The target, a bacterial DUF1499 domain-containing protein: MPRTLKPCPSSPNCVSSLAEEDSQHRVPPLSWTGDLVQAKGRLRQAVLAAGYATFVVEEDTYWRVEFRSRLFRFVDDVEFLFDPQARRIHIRSASRVGHSDLGVNRKRVEKIRLLFP

The starting design, a 73-residue minibinder: DLSPEEQLRELKKARDAGVNNLEDVKRELRRARRDGSRGGRAEARELEEEIELTRRMIPQLSREIVALERAMQ

Predicted starting complex, target first:
């Protein structure tokens, strides 16, 4: 079954690159140049450098990563959907519980973007 | 999907964990500040950010807990 990224709920603790007309939840997708396998390697390193991350699903076109808080016991889910035709990587970062994340999910996506040359 | 009762338990656990762990992180910050090296200064800045986020998140979690309790009445 092809993977996809769920829409964000109404709470502000979710961001997604597929939230095209929802500026509250929207982030830009990631993109890459060059070889896809090498780009995945760089992305993996960026994810691991962005925080306490555990890869729980790792398929050809889809990754799901759990980010754990050092100080709280939250688990945030970060999902990646690879679109090789467009050379884009769609991303969703969301908390499992609560309402406000004080911008943590958006900051995480931007940190990954900065670390992903 | 979590029930409202399960969501409430998870929020309370998170708030309590933040409160309980904050003192350990403050101790680590004091150690990183005494180090004085480039690595110690970098660690100190990261710990300061974590402490600031924690201080803001604890009252936010408390408000969300109260709101959820009221919604469950």
């Amino acid at each position: 079954m092809p993977r996809t990224l769920k829409p964000c709920p109404s709470s502000p603790n979710c961001v997604s690159s597929l939230a095209e007309e929802d500026s509250q939840h929207r982030v830009p997708p990631l993109s890459w140049t060059g070889d896809l396998v090498q780009a995945k390697g760089r992305l993996r390193q960026a994810v691991l450098a962005a925080g306490y991350a555990t890869f729980v699903v790792e398929e050809d076109t889809y990754w799901r990563v759990e980010f754990r808080s050092r100080l709280f016991r939250f688990v945030d889910d970060v999902e990646f959907l690879f679109d090789p035709q467009a050379r884009r990587i769609h991303i969703r970062s969301a908390s499992r519980v609560g309402h406000s994340d004080l911008g943590v999910n958006r900051k995480r996506v931007e940190k990954i973007r900065l670390l992903f040359p | 999907d979590l029930s409202p009762e399960e969501q409430l338990r998870e929020l309370k656990k998170a708030r309590d964990a933040g409160v309980n762990n904050l003192e350990d992180v403050k101790r680590e910050l004091r150690r990183a500040r005494r180090d004085g090296s480039r690595g110690g200064r970098a660690e100190a800045r990261e710990l300061e950010e974590e402490i600031e986020l924690t201080r803001r998140m604890i009252p936010q979690l408390s408000r969300e807990i109260v709101a959820l309790e009221r919604a469950m009445q």

The site centres on target residues Arg70 to Phe74 and Val97 to Leu102, mostly loop, along with Val104 in a helix. Two binder helices cover the hydrophobic side chains of Leu71, Phe72, Phe74 and Leu102, with polar contacts nearby. All structures here are modelled, so every effect on binding is a prediction, not a measurement.

Changes always refer to the binder, with helix 1 supplying the contacts from positions 10 to 28 and helix 2 those from 47 to 64. Each variant is built on and compared with the incumbent, the best design so far.

## Variant 1

What does A17M+E64I do? Binder Ala17 rests against target Phe72 and Arg73, while Glu64 hydrogen-bonds to the backbone of target His99 and Ser100.

The variant is predicted to bind far worse, and no reliable complex emerges. Isoleucine cannot make those side-chain hydrogen bonds, a plausible cause, though Met17 may contribute.

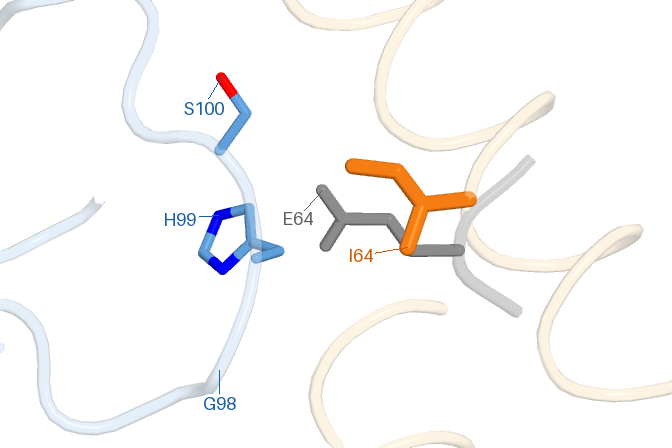
E64I beside target Gly98, His99 and Ser100, with the old side chain gray, the new one orange and target residues blue. These views use one predicted model apiece and draw its polar contacts as dashes; the text goes by what most predictions agree on, which may be fewer bonds.

## Variant 2

How does L2P+L47I+M57A fare? Leu2, in a loop, grazes target Val97, and Leu47 grazes Arg70. Met57 lies against target Phe72, Asp101 and Leu102.

By the model, binding is far less likely, and the binder's placement is uncertain. Trimming Met57 probably removes packing that links the two target segments.

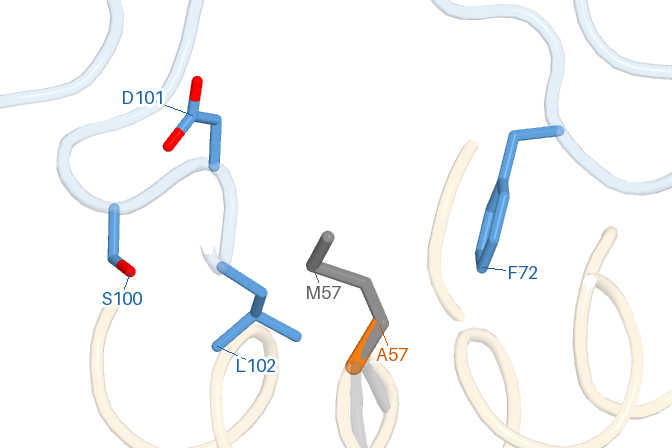
M57A with target Phe72, Ser100, Asp101 and Leu102.

## Variant 3

What follows from L47M+E64S? Leu47 only brushes target Arg70, whereas Glu64 bonds to the His99 and Ser100 backbone.

Predicted binding is far worse. Met47 makes no lasting contact, Ser64 merely skims target Gly98 and His99, and binder Gly18 loses its backbone hydrogen bond to Leu71. Serine seems too short to replace glutamate.

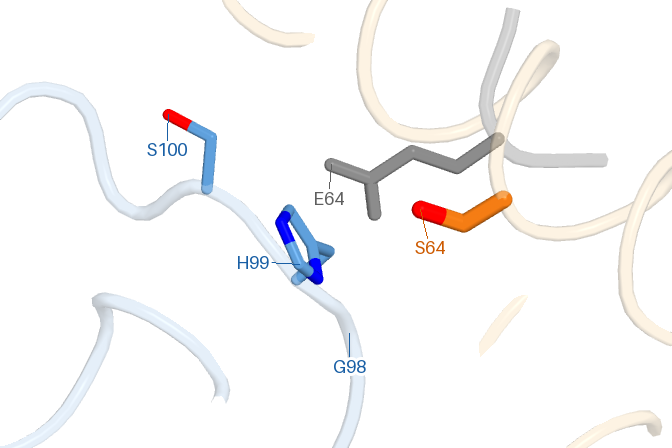
E64S near target Gly98, His99 and Ser100.

## Variant 4

What about L11Q+E50G+E64N? Leu11 lightly touches target Val97 and Gly98, Glu50 forms a salt bridge with Arg70, and Glu64 holds the His99 loop.

This variant is far less likely to bind, and the model settles on no dependable arrangement. Asparagine lacks glutamate's reach and charge, and glycine may loosen helix 2.

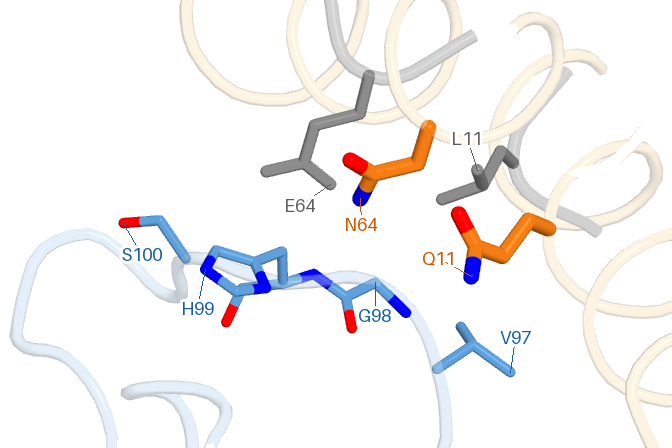
E64N and L11Q with target Val97, Gly98, His99 and Ser100.

## Variant 5

Does R56Y+Q60E help or hurt? Arg56 sits at the edge of target Leu102, and Gln60 leans on Ser100.

The pair is predicted to bind far worse, with no trustworthy structure to explain it. Adding negative charge near target Asp101 is one possible cause.

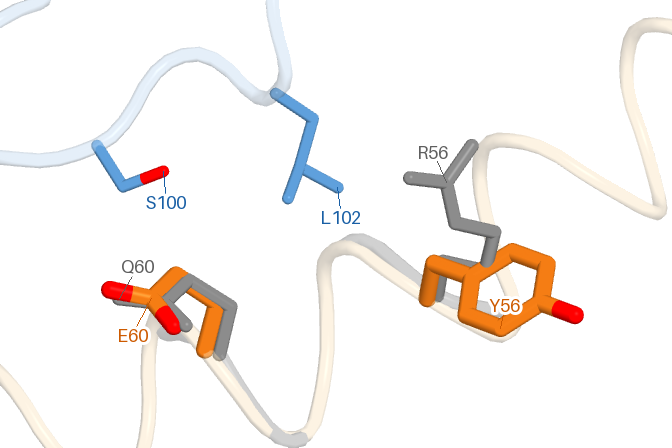
Q60E and R56Y beside target Ser100 and Leu102.

## Variant 6

How does L11G+A17S compare? Leu11 skims target Val97 and Gly98, and Ala17 meets Phe72 and Arg73.

Binding is less likely, by the model. Ser17 keeps those neighbours and adds a hydrogen bond to the Leu71 backbone, while Gly11 still brushes Val97. The contacts offer little explanation, but glycine may destabilize helix 1.

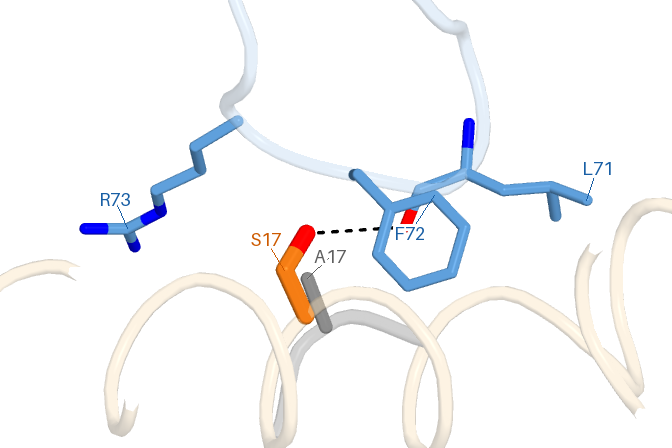
A17S with target Leu71, Phe72 and Arg73.

## Variant 7

What is the effect of V25P+T54F? Val25 contacts target Leu71, and Thr54 contacts both Leu71 and Phe72.

The variant is predicted to bind worse. Pro25 still meets Leu71, but Phe54 reaches only Phe72, and binder Glu50 loses its salt bridge to Arg70. Proline may distort its helix, or the ring may crowd the interface.

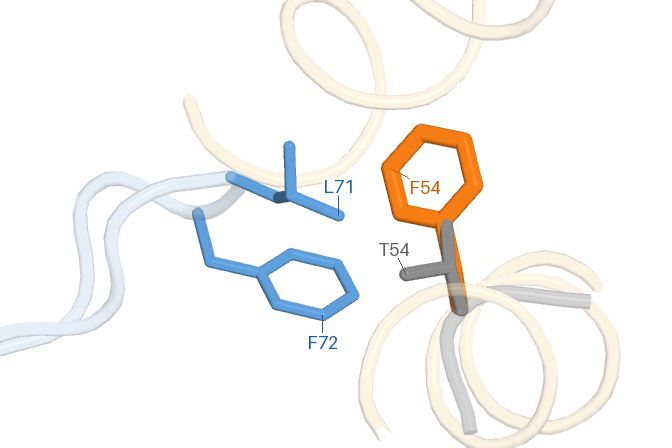
T54F against target Leu71 and Phe72.

## Variant 8

Where does N21K+L47D+E50W lead? Asn21 touches target Leu71 and hydrogen-bonds to its backbone. Leu47 brushes Arg70, the salt-bridge partner of Glu50.

The model finds binding far less likely and cannot place the binder with confidence. Lysine may be too long for the bond Asn21 makes, though the other changes could also matter.

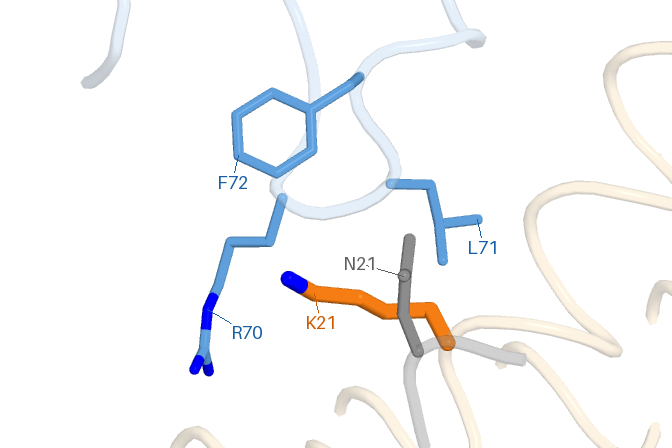
N21K near target Arg70, Leu71 and Phe72.

## Variant 9

What happens with T54L+R56W? Thr54 nestles against target Leu71 and Phe72, while Arg56 just reaches Leu102.

Predicted binding is worse. Leu54 keeps both partners and Trp56 settles against Leu102, but binder Gly18 and Val25 lose their contacts with Leu71, and Leu53 leaves Leu102. The added bulk seems to displace existing packing.

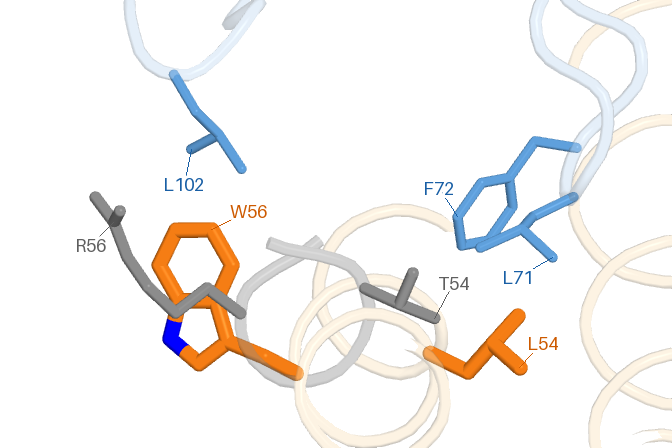
T54L and R56W with target Leu71, Phe72 and Leu102.

## Variant 10

How does A14L+N21V+E50L perform? Ala14 faces target Phe74, Asn21 bonds to the Leu71 backbone, and Glu50 pairs with Arg70.

It is predicted to bind far worse, without a credible docked structure. Valine cannot supply Asn21's hydrogen bond, and leucine may be too large beside Phe74.

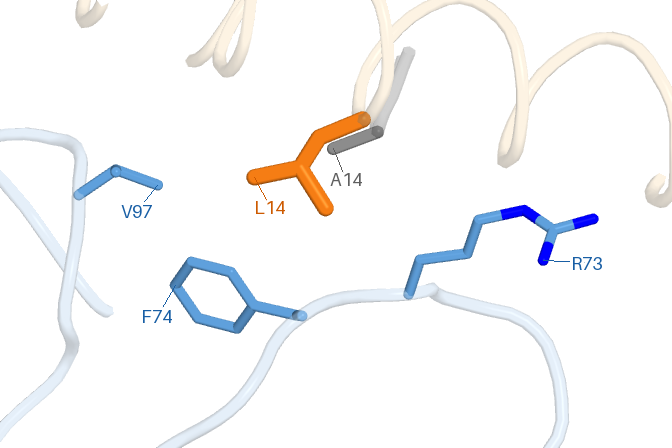
A14L with target Arg73, Phe74 and Val97.

## Variant 11

What comes of E10A+T54A? Glu10 lies against target Val97, and Thr54 against Leu71 and Phe72.

The variant is predicted to bind better and becomes the incumbent. Ala10 retains Val97, while Ala54 touches only Phe72. Both changes remove polar groups beside hydrophobic target residues, and alanine favors helices, so either could help.

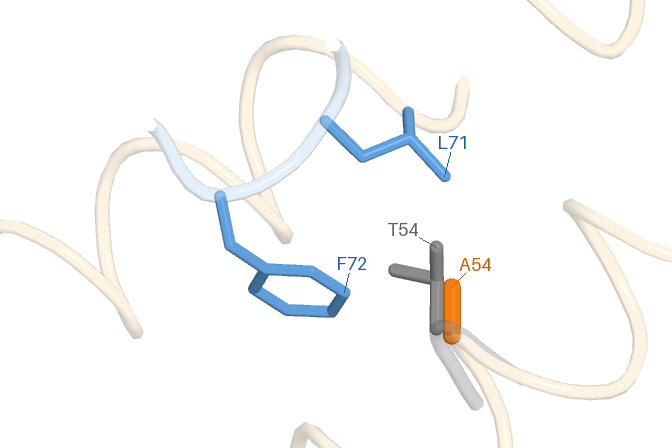
T54A beside target Leu71 and Phe72.

## Variant 12

How does E50M+L53F compare with the incumbent? Glu50 lies along target Arg70 in a salt bridge, and Leu53 covers Leu102 and Val104.

By the model, binding is more likely, so both changes carry forward. Met50 stays against Arg70 without the charge pairing, and Phe53 adds Phe72 to its partners. The ring plausibly joins the two hydrophobic patches, although its effect is not isolated.

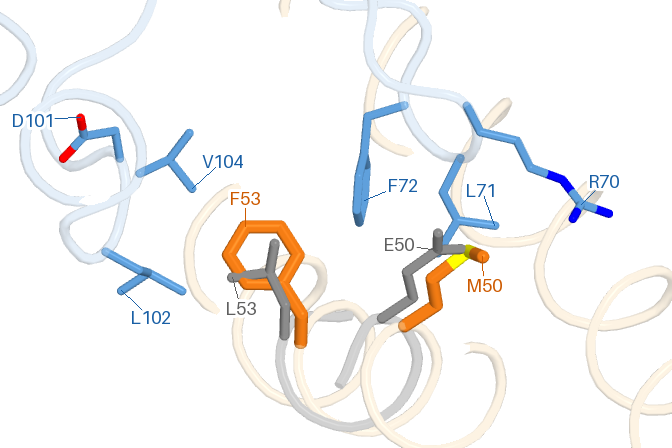
L53F and E50M with target Arg70, Leu71, Phe72, Leu102 and Val104.

## Variant 13

What does A17K+L47N+A54P bring? Ala17 touches target Phe72 and Arg73, Leu47 grazes Arg70, and Ala54 meets Phe72.

The variant is predicted to bind worse. Lys17 loses Phe72 and puts positive charge near Arg73, and Asn47 has no stable partner. Pro54 reaches Leu71 and Phe72, but target Arg70 loses a backbone hydrogen bond from Asn21 and a salt bridge the incumbent makes through Glu28. Proline may bend helix 2.

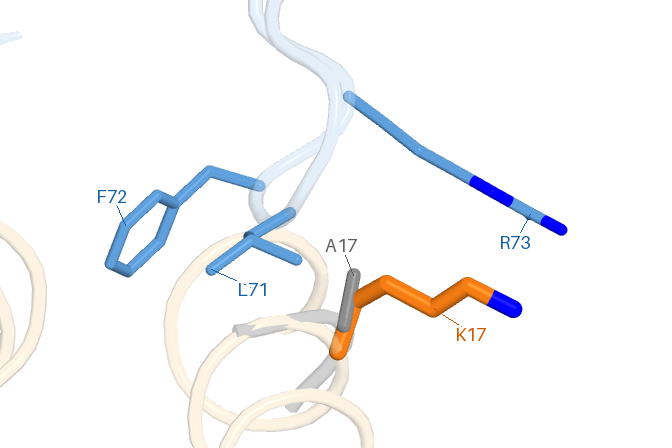
A17K near target Leu71, Phe72 and Arg73.

## Variant 14

And D16S+A17R+V19I? Asp16 and Val19 have no consistent contact with the target, while Ala17 adjoins Phe72 and Arg73.

This variant is more likely to bind, by the model, and takes over as incumbent. Ser16 and Ile19 remain out of contact, and Arg17 lies against both Phe72 and Arg73. Its flat guanidinium group may stack where lysine cannot, so charge alone is unlikely to explain variant 13. The other changes could act through the helix.

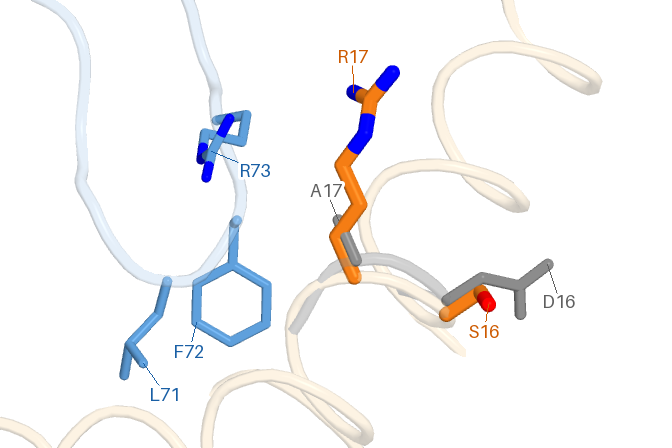
A17R and D16S with target Leu71, Phe72 and Arg73.

## Variant 15

What results from L2R+E28I+E64K? Leu2 brushes target Val97, Glu28 pairs with Arg70, and Glu64 bonds to the His99 and Ser100 backbone.

Predicted binding is far worse. Arg2 still grazes Val97, but Ile28 and Lys64 lose their hold on the target, and binder Gln60 slips off Ser100. Removing polar anchors on both sides of the site is the likely cause.

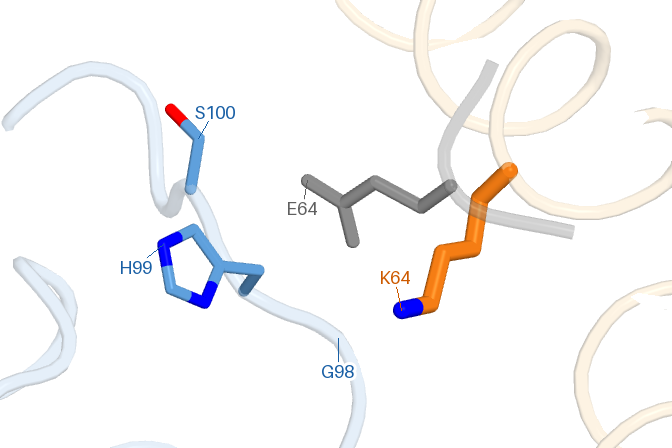
E64K beside target Gly98, His99 and Ser100.

## Variant 16

How does A14G+Q60H fare? Ala14 rests on target Phe74, and Gln60 on Ser100.

It is predicted to bind about as well, and the incumbent stays. His60 hydrogen-bonds to the Ser100 backbone and meets Leu102. However, Gly14 only skims Phe72 and Phe74, binder Ala54 leaves Phe72, and Met57 leaves Asp101. Gains and losses may cancel.

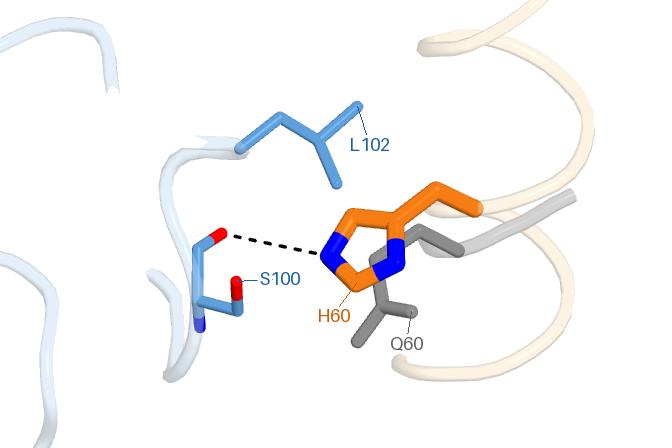
Q60H with target Ser100 and Leu102.

## What the target wants

The best design is variant 14, which carries E10A+D16S+A17R+V19I+E50M+L53F+T54A and is predicted to bind far better than the starting design.

Its sequence: DLSPEEQLRALKKARSRGINNLEDVKRELRRARRDGSRGGRAEARELEEMIEFARRMIPQLSREIVALERAMQ

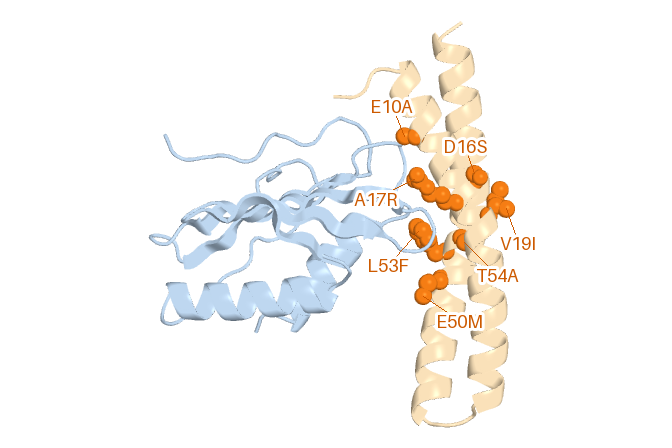
The whole final complex, with the target pale blue, the binder pale orange and side chains that differ from the start as orange spheres.

The predictions favor a hydrophobic centre, with binder Phe53, Met57, Ile58 and Leu61 around target Phe72, and Val25 on Leu71. Alanine suits positions 10, 14 and 54, and arginine suits 17, against target Phe72 and Arg73. Position 60 accepts neutral, polar glutamine or histidine.

They also favor keeping the polar anchors: binder Gly18 and Asn21 on the Leu71 backbone, Glu28 on Arg70, and especially Glu64 on the His99 and Ser100 backbone. The salt bridge from position 50 appears dispensable.

Variants fare worse in the model when they replace Glu64 or Asn21, shorten Met57, enlarge position 54 or put proline within a helix. Because changes always come in groups, these preferences remain inferences.